# Design review: a nanobody against a Flammeovirga DUF481 protein

The target is a DUF481 domain-containing protein from Flammeovirga.

Target sequence: MRYLLLLITIFYSYHLQAQILNVEKARLDQGDSVHWVGNIALNYRLINQQIRTQGGGLKTNFARVGKVNDLVLISDLSFLNSEGFDLLQNGFIHGRIEFLKNRKISYEVFSQLQYDQVKGMNERFLIGGNFRYNPIDNDTDHLAIGLGSFYENENWYWEEVTDNETIVTKAQPSIARWNLYITYRSDISDHVFFNFTTYFQSKYSTMDAYRISTVANLNFKISKKLYFNNNFTLWYENQPYVPIDKLNYTIINGIGYNF

Starting nanobody, numbered sequentially along the chain: EVQLVESGGGVVQPGGSLRLSCAASGFTFSDYTLYWYRQAAGIERELIASITSRGSPFYVDSVKGRFTISRDNSENTMYLQMNSLRAEDTGLYYCASADAANYPRNRRRIDYWGQGTLVTVSS

Modelled complex:
Amino acid sequence: MRYLLLLITIFYSYHLQAQILNVEKARLDQGDSVHWVGNIALNYRLINQQIRTQGGGLKTNFARVGKVNDLVLISDLSFLNSEGFDLLQNGFIHGRIEFLKNRKISYEVFSQLQYDQVKGMNERFLIGGNFRYNPIDNDTDHLAIGLGSFYENENWYWEEVTDNETIVTKAQPSIARWNLYITYRSDISDHVFFNFTTYFQSKYSTMDAYRISTVANLNFKISKKLYFNNNFTLWYENQPYVPIDKLNYTIINGIGYNF
Amino acid sequence: EVQLVESGGGVVQPGGSLRLSCAASGFTFSDYTLYWYRQAAGIERELIASITSRGSPFYVDSVKGRFTISRDNSENTMYLQMNSLRAEDTGLYYCASADAANYPRNRRRIDYWGQGTLVTVSS
């Protein structure tokens, strides 16, 4: 009984996160009317026991669905602090306008603010645009391929601490990058949902510095009551600005049962 | 007892090559991030290159393309291949190590240091 309740609690958390941005379907279901869709979730916790811990987060997913263009706003911000030490400080705010959304070829402009303290990225700002080719766009499947570029400004910071000195590695690059992406979403069946997005982002000058970023979700409704959700994220940077691992990934799997 | 012992330093002409070695003992080598630091006379130590416990190398801009860091976990030894050496590469080269597991953020504490090996680039 107790372990089943714990599993249900864990799954509800993952299920909510797995549905962060599903505004594309709502856009298609509303016909030609101009409207807003979205969600916002805010949480905070304070645990004051033998160790004082506080944390919180903000998740937003908004879209203004227009007749031929859409505005999308996405935020995912998190912090976790224990005894005055920051254990987690990461997040992003992403804004995008897609023009000519109903065509085989559309285009978009976007801007993003981002930070990730674990890997030493204090801040990342980018602004850019893509052409987007939509070879598949039907009720169950959506495949899009994008090509464009963006300008970015970043602040990286890392320390190695010794007994009597702190040795700092830092960089503040301001560069332009090519942006190639593939995104695929499918309701494979009434019981299986899949989405996948990957980015390849390389410096304009030469291919000597590039990044690969991937998000994938695979969700099963095994029955009306039993479900299994999977999330995968990946970040690869072949020439980091600070002394960190090139490959970073997260695998989250959850199973749940509604009764 | 923990030891980091550097070797391979010497005198070389500009454009020449050297290979430094760092032999380690007294800790679980594969769990540590390893570093090469350089100190010129009258200057603070500076990071030159590092290699994580997972084998990811990092280089500062002044040595990218010229230096190659590597590690052999079966021999508990780290290497630095230095090519196309310049006069400004002259200095005392230190091996250092940090436990990869103990730093939750954009920060690592150096746990152990070697004594250094001298590299002189002069014509």
């Amino acid at each position: 009984m107790r372990y089943l309740l714990l599993l249900i609690t864990i799954f509800y958390s993952y299920h909510l996160q797995a549905q962060i941005l599903n505004v594309e379907k709502a856009r298609l279901d509303q016909g030609d009317s101009v409207h807003w869709v979205g969600n916002i979730a805010l949480n905070y916790r304070l645990i004051n026991q033998q160790i004082r811990t506080q944390g919180g987060g903000l998740k937003t997913n908004f879209a203004r669905v227009g007749k031929v263009n859409d505005l999308v706003l996405i935020s995912d911000l998190s912090f976790l602090n224990s005894e005055g030490f920051d254990l987690l400080q990461n997040g992003f705010i992403h804004g995008r306008i897609e023009f000519l959304k109903n065509r085989k070829i559309s285009y978009e402009v976007f801007s993003q603010l981002q930070y990730d303290q674990v890997k030493g990225m204090n801040e990342r700002f980018l602004i850019g645009g893509n052409f987007r080719y939509n070879p598949i766009d039907n009720d169950t499947d959506h495949l899009a391929i994008g090509l464009g570029s963006f300008y970015e400004n970043e602040n990286w910071y890392w320390e190695e601490v010794t007994d009597n000195e702190t040795i700092v590695t830092k960089a503040q690059p301001s560069i332009a990058r090519w942006n190639l992406y593939i995104t695929y979403r499918s309701d494979i069946s009434d019981h299986v949902f899949f989405n996948f997005t990957t980015y390849f982002q390389s410096k304009y000058s030469t291919m000597d510095a590039y990044r690969i970023s991937t998000v994938a979700n695979l969700n099963f409704k095994i029955s009306k009551k039993l479900y299994f959700n999977n999330n995968f994220t990946l970040w690869y940077e072949n020439q980091p600005y600070v002394p960190i691992d090139k490959l970073n990934y997260t695998i989250i799997n959850g199973i749940g049962y509604n009764f | 007892e923990v030891q980091l012992v550097e070797s391979g330093g010497g005198v070389v002409q500009p454009g020449g090559s050297l290979r430094l070695s760092c032999a380690a003992s007294g800790f679980t080598f594969s769990d540590y991030t390893l570093y090469w630091y350089r100190q010129a006379a009258g200057i603070e130590r500076e990071l030159i290159a590092s290699i994580t416990s997972r084998g990811s190398p990092f280089y500062v801009d002044s040595v990218k393309g010229r230096f190659t860091i590597s590690r052999d976990n079966s021999e508990n030894t780290m290497y630095l291949q230095m090519n196309s050496l310049r006069a400004e590469d002259t200095g005392l080269y230190y091996c250092a190590s940090a436990d990869a597991a103990n730093y939750p953020r954009n920060r690592r504490r150096i746990d152990y240091w070697g004594q250094g090996t001298l590299v002189t680039v002069s014509s």

All structures and changes in binding described here are computational predictions, not laboratory measurements.

## CDR3 along the target's Trp158 strand

The first mutant changes proline 104 to threonine and arginine 109 to isoleucine, both in the binder's CDR3. The modelled interface improves, and this mutant becomes the incumbent, the design on which further replacements are made. Position 104 gives up a faint contact with target Val118, while position 109 trades a salt bridge to target Asp163 for a light touch on Val161. Binder Arg108 also loses contact with target Trp158. These changes do not explain the gain, and neither replacement can be credited alone.

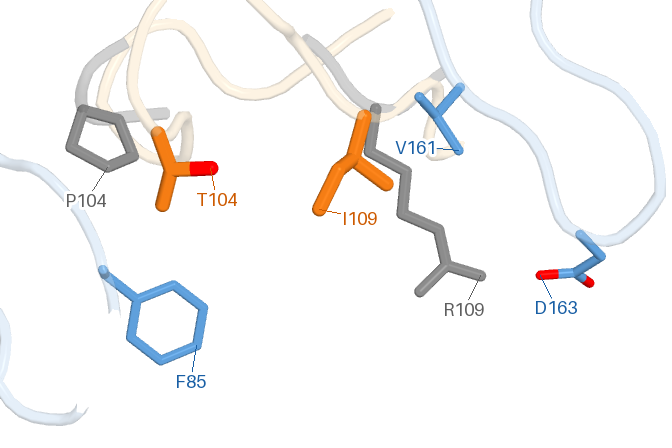
Proline 104 to threonine and arginine 109 to isoleucine, with old side chains in gray, new ones in orange, and target Phe85, Val161 and Asp163 in blue. These views use one predicted model apiece and draw its polar contacts as dashes; only those that persist from model to model count as bonds in the text.

Changing asparagine 102 to glutamate together with isoleucine 109 to threonine is predicted to be tolerated, with no gain, so the incumbent stays. Neither residue at 102 has a steady partner, and Thr109 grazes target Val161 as isoleucine does. Binder Tyr103 gains contact with target Trp158. Both replaced side chains seem peripheral enough to accept different chemistry.

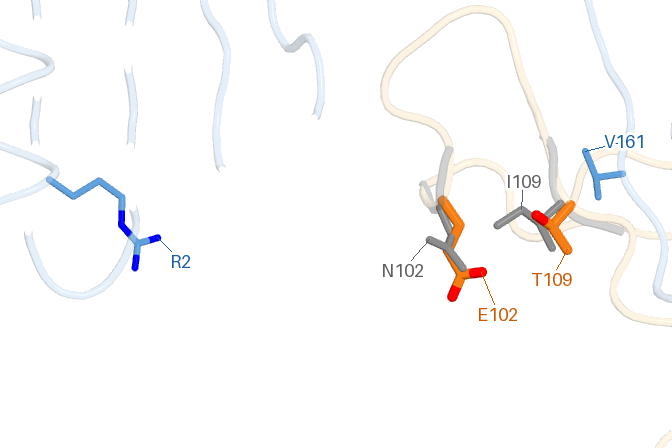
Asparagine 102 to glutamate and isoleucine 109 to threonine, with target Arg2 and Val161.

The next mutant takes arginine 108 to phenylalanine in CDR3. It ranks lower and is dropped. Both residues form backbone hydrogen bonds with target Glu159 and Val161, and the ring adds contact with Trp158. That contact apparently cannot replace what arginine offers: a positive charge beside an acidic strand, and a side chain able to hydrogen bond to the target's backbone at Pro243, a link seen in the starting design.

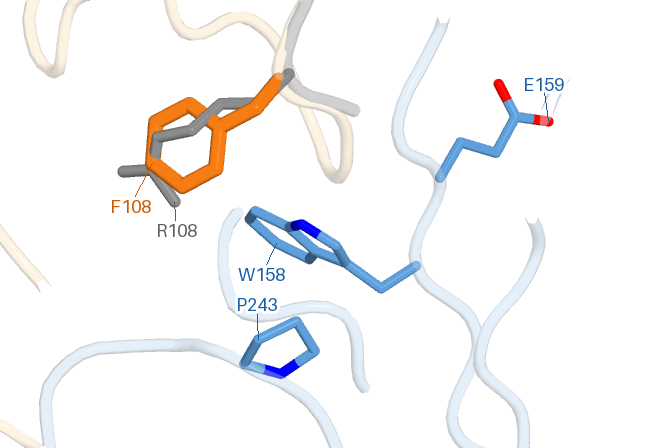
Arginine 108 to phenylalanine, with target Trp158, Glu159 and Pro243.

## CDR2 and CDR3 around the target's Pro243 loop

Replacing phenylalanine 58 with isoleucine in CDR2, while changing arginine 108 to glutamate, is predicted to be severely damaging, and the incumbent stands. The mutant cannot be placed reliably, so its contacts are unknown. In the incumbent, Phe58 lies against target Thr169 and the stretch from Pro240 to Pro243. Isoleucine would probably cover less of that surface, and Glu108 could repel the acidic strand, but the effects cannot be separated.

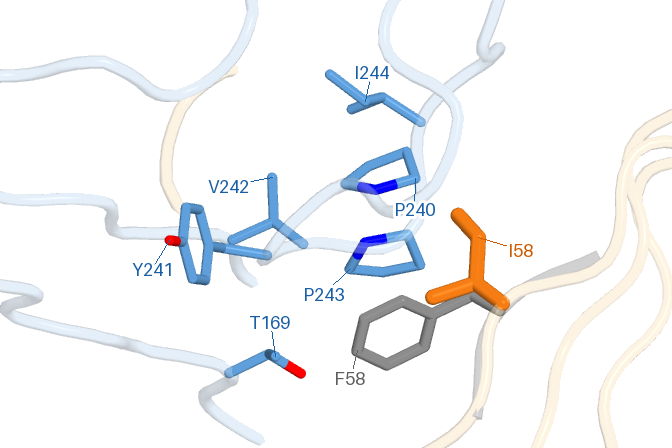
Phenylalanine 58 to isoleucine, with the mutant laid onto the earlier design's pose beside target Thr169 and Pro240 through Ile244.

Another mutant pairs serine 50 to leucine in CDR2 with arginine 108 to asparagine. Predicted affinity is far lower, and neither replacement is kept. Again there is no trustworthy model of the complex. Binder Ser50 only brushes target Pro243, so leucine might crowd that loop, while asparagine lacks arginine's reach and charge. Either or both could be responsible.

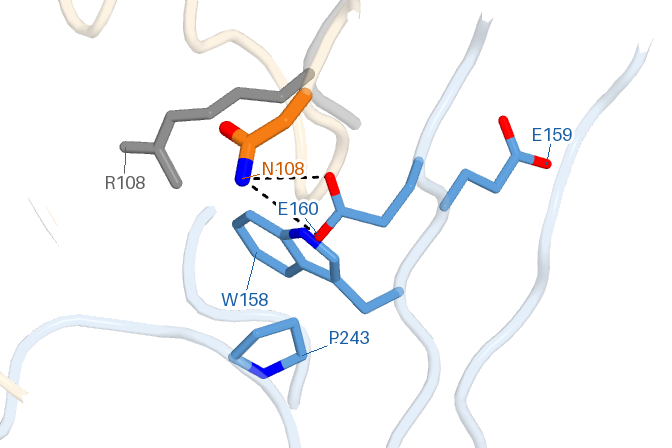
Arginine 108 to asparagine, with target Trp158, Glu159, Glu160 and Pro243.

Proline 57 to aspartate, in CDR2, is predicted to be advantageous and gives the new incumbent. Proline simply rests against target Lys246, whereas aspartate forms a salt bridge with it. Elsewhere, binder Leu47 gains contact with target Pro243, and binder Arg105 regains its starting salt bridge to target Asp86. Matching the lysine's charge is the likeliest reason for the gain, perhaps helped by a small shift in how the binder sits.

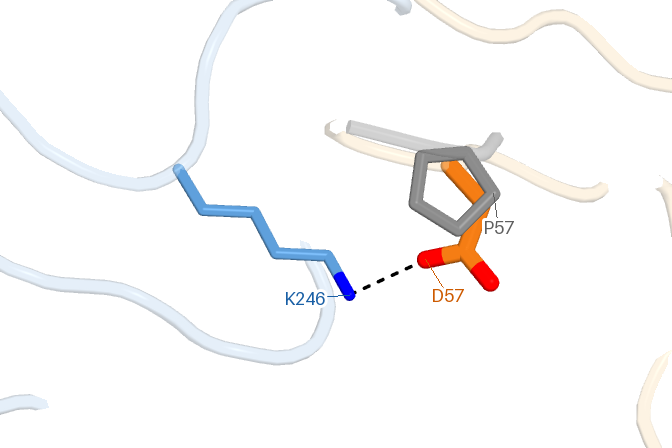
Proline 57 to aspartate, with target Lys246.

## The Asp86, Asp245 and Lys246 sites and the strand between

With threonine 104 to tyrosine in CDR3, predicted affinity is essentially unchanged, and threonine stays. Thr104 has no lasting contact, while the tyrosine reaches target Phe85 and Asp86 and hydrogen bonds to the backbone of Asp86. Added contact at this edge does not by itself make a better design.

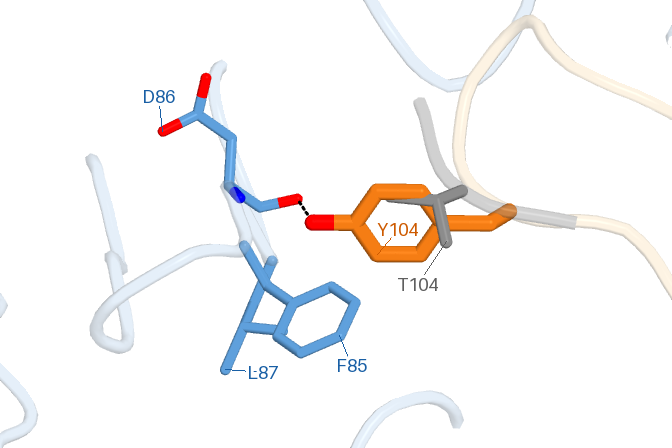
Threonine 104 to tyrosine, with target Phe85, Asp86 and Leu87.

The next mutant combines threonine 52 to lysine in CDR2 with isoleucine 110 to glutamine in CDR3. It ranks far lower and is discarded, with a placement too uncertain to interpret. In the incumbent, Thr52 sits against target Asp245 and hydrogen bonds to it. Binder Ile110 lies over target Glu160 and Thr162 and pairs its backbone with Val161. A long lysine may not fit the first site, and a polar glutamine may not suit the second, but their shares of the loss are unknown.

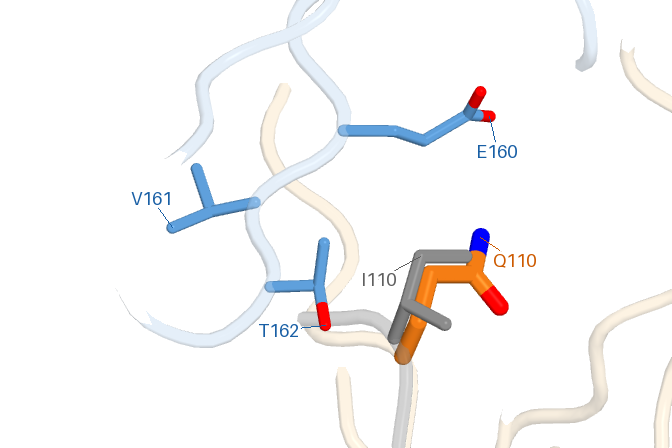
Isoleucine 110 to glutamine, with target Glu160, Val161 and Thr162.

Changing aspartate 57 to proline and threonine 104 to proline restores two starting residues. The modelled interface deteriorates, so Asp57 and Thr104 remain. The salt bridge to target Lys246 reverts to simple contact, and binder Leu47 leaves target Pro243, although Pro104 now meets target Leu87. The loss agrees with the benefit seen for Asp57 alone, but Pro104 may contribute too.

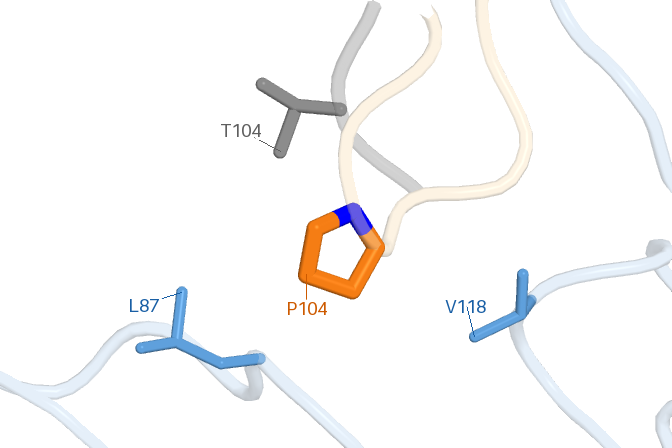
Threonine 104 to proline, with the old binder laid onto the new pose beside target Leu87 and Val118.

## CDR3 and the target surface from Tyr157 to Thr162

Asparagine 106 to arginine, together with arginine 107 to tyrosine, is predicted to be damaging and is not carried forward. Position 106 keeps its backbone pairing with target Glu159 and lies against Tyr157 and Trp158, but exchanges a hydrogen bond to the Tyr157 backbone for one to target Asn122. Binder Tyr107 still touches target Glu159 and Val161 but cannot form arginine's salt bridge to Glu159. The bridge from binder Arg105 to target Asp86 also disappears. The lost polar contacts plausibly outweigh the new ones, though neither replacement is isolated here.

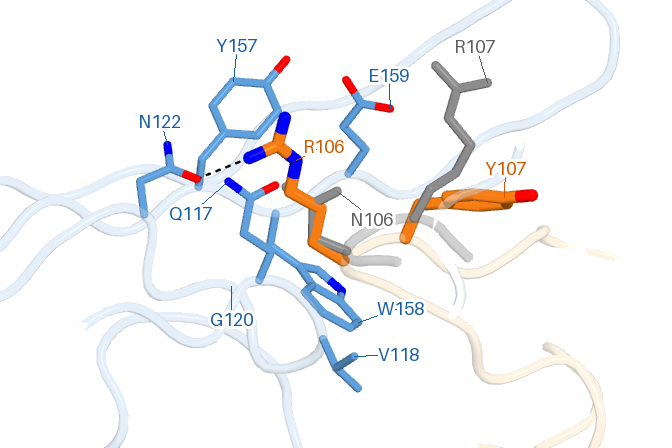
Asparagine 106 to arginine and arginine 107 to tyrosine, with target residues including Asn122, Tyr157, Trp158 and Glu159.

For tyrosine 103 to glutamine, predicted affinity is higher, and the mutant becomes the incumbent. Both side chains lie against target Trp158, and no other contact changes, so the contacts leave this gain unexplained. One possibility is that a slimmer, more flexible side chain fits more easily beside the tryptophan.

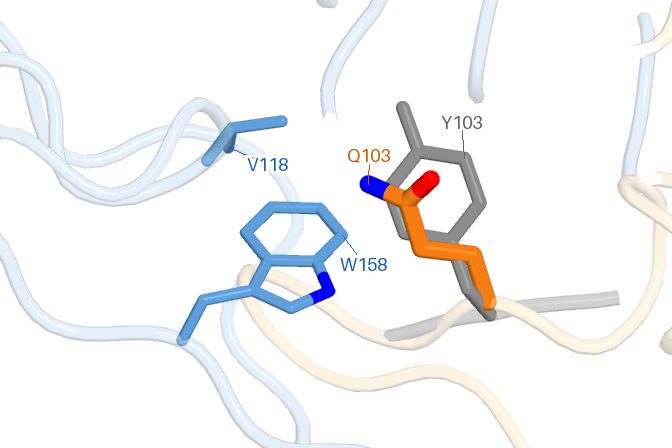
Tyrosine 103 to glutamine, with target Val118 and Trp158.

The mutant carrying isoleucine 110 to aspartate ranks lower, and isoleucine is retained. Aspartate holds neither the contacts with target Glu160 and Thr162 nor the backbone hydrogen bond to Val161. Binder Arg108 also loses its hydrogen bond to the backbone of target Pro243. A carboxylate beside Glu160 is probably repelled, loosening this end of the strand pairing.

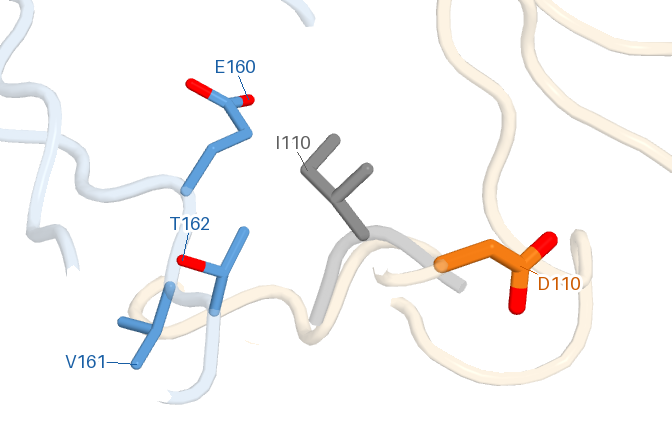
Isoleucine 110 to aspartate, with target Glu160, Val161 and Thr162.

Alanine 101 to serine is predicted to be tolerated but neutral, leaving the incumbent in place. Alanine's marginal contact with target Arg2 disappears, and binder Arg107 picks up contact with target Val161. The added hydroxyl finds no steady partner on the target, which fits the lack of effect.

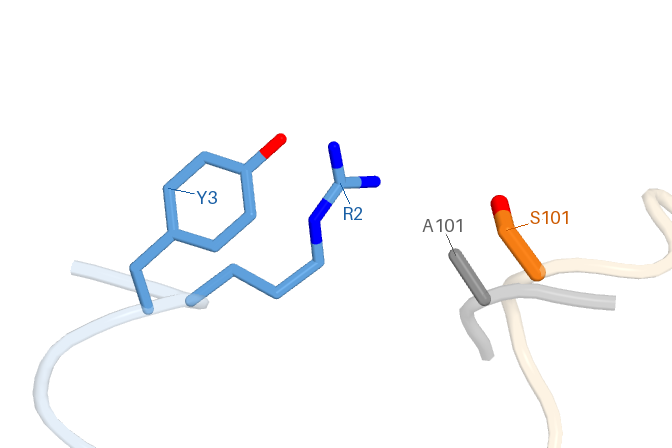
Alanine 101 to serine, with target Arg2 and Tyr3.

## CDR2 at the target's Asp245

With threonine 52 to arginine, the modelled interface deteriorates sharply, and the replacement is rejected. Arginine stays against target Asp245 and forms a salt bridge in place of threonine's hydrogen bond. However, the binder loses close contacts from Arg54, Ser56 and Arg108 to target Asp245, Lys246 and Trp158, respectively. New contacts from binder Arg45 to target Ile167 and binder Arg107 to target Val161 do not compensate. The long side chain seems to displace its neighbours despite its complementary charge, a reading that also fits the mutant containing Lys52.

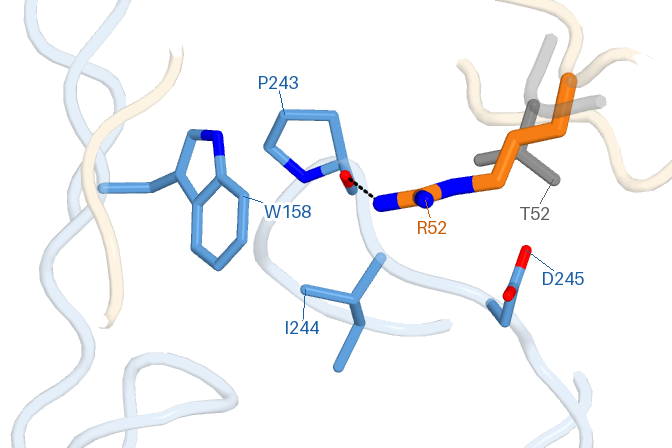
Threonine 52 to arginine, with target Trp158, Pro243, Ile244 and Asp245.

## The CDR3 pairing with target Glu159 and Val161

Asparagine 106 to valine lowers predicted affinity, so asparagine stays. Valine preserves the backbone pairing with target Glu159 and the contact with Trp158, and it also meets target Gln117. Its nonpolar side chain cannot hydrogen bond to the backbone of target Tyr157. The Arg106 mutant loses that same bond, which suggests that it matters more than added surface contact.

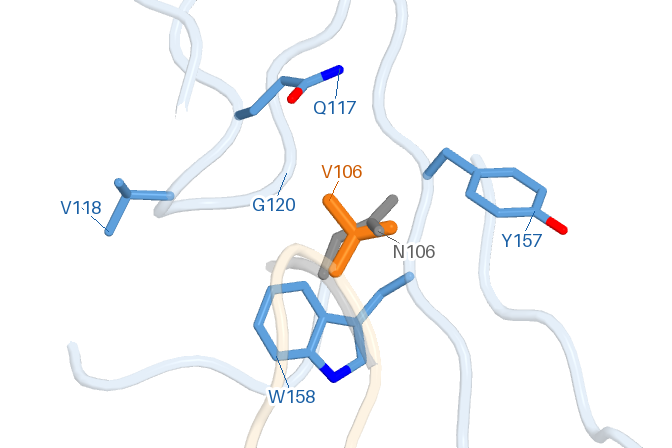
Asparagine 106 to valine, with target Gln117, Val118, Gly120, Tyr157 and Trp158.

Returning isoleucine 109 to arginine leaves the ranking about level, and the incumbent keeps isoleucine. Either residue only skims target Val161, and the starting salt bridge to target Asp163 does not return. Binder Arg107 gains contact with Val161. This indifference hints that the first mutant's gain owes more to removing Pro104, although the surrounding sequence now differs.

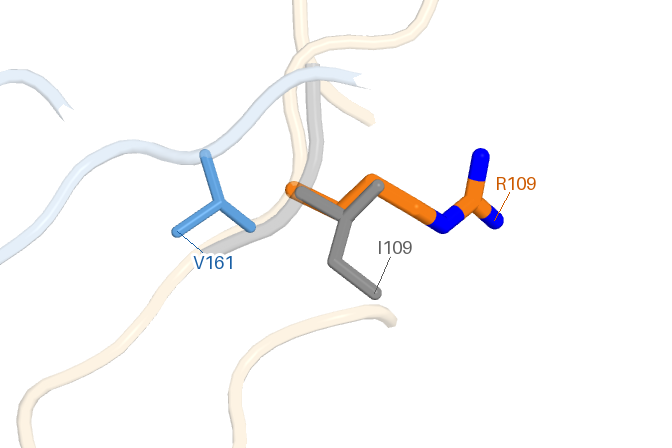
Isoleucine 109 to arginine, with target Val161.

Arginine 108 to tyrosine, combined with isoleucine 109 to tryptophan, is predicted to be damaging, and the incumbent holds. Tyr108 keeps the contact with target Trp158 and the backbone pairing with Glu159 and Val161, but loses the hydrogen bond to the Pro243 backbone. Binder Trp109 and Arg107 both settle against target Val161. The result resembles that of Phe108 alone, pointing to the missing arginine, though a cost from tryptophan cannot be excluded.

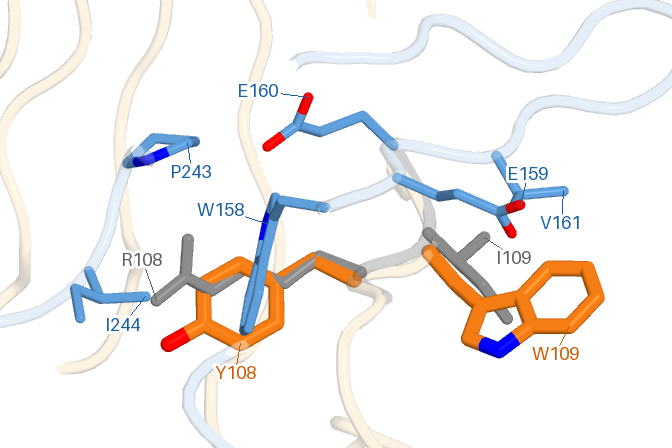
Arginine 108 to tyrosine and isoleucine 109 to tryptophan, with target Trp158 through Val161, Pro243 and Ile244.

## The whole interface

The best design carries proline 57 to aspartate, tyrosine 103 to glutamine, proline 104 to threonine and arginine 109 to isoleucine. It ranks far higher than the start, and its interface is predicted with confidence.

Final sequence: EVQLVESGGGVVQPGGSLRLSCAASGFTFSDYTLYWYRQAAGIERELIASITSRGSDFYVDSVKGRFTISRDNSENTMYLQMNSLRAEDTGLYYCASADAANQTRNRRIIDYWGQGTLVTVSS

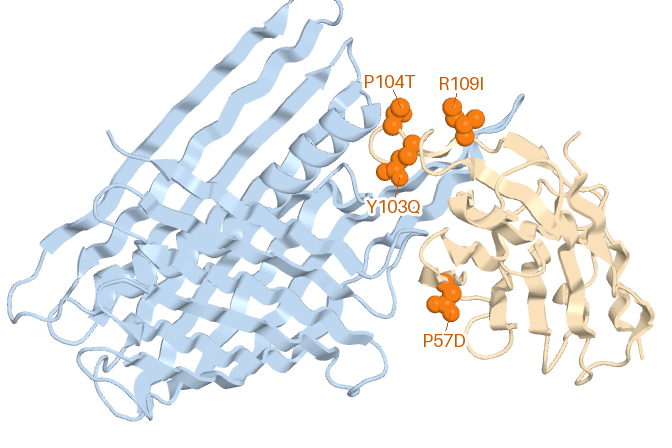
The final complex, with the target in pale blue, the binder in pale orange, and side chains that differ from the start as orange spheres.

The predictions favor a CDR3 that pairs its backbone with the target's acidic strand at Glu159 and Val161. On the binder, this is best supported by asparagine at 106 for its hydrogen bond to target Tyr157, arginine at 108 for its charge and its reach to target Pro243, and a hydrophobic isoleucine at 110. Binder Arg105 and Arg107 supply salt bridges to target Asp86 and Glu159, though neither is tested alone. Glutamine is preferred to tyrosine at 103.

Against the target loop from Pro240 to Lys246, the predictions favor an acidic residue at binder position 57 and a small hydrogen-bonding threonine at 52. The broad aromatic contact of binder Phe58 also looks worth keeping, although its only replacement comes in a double mutant.

Binder positions 101, 102, 104 and 109 accept some variety, with proline at 104 a possible exception. The replacements to avoid are long basic residues at 52, an acid at 110, and those that remove Asn106 or Arg108. Across these models, extra surface contact does not make up for losing a well-placed polar side chain.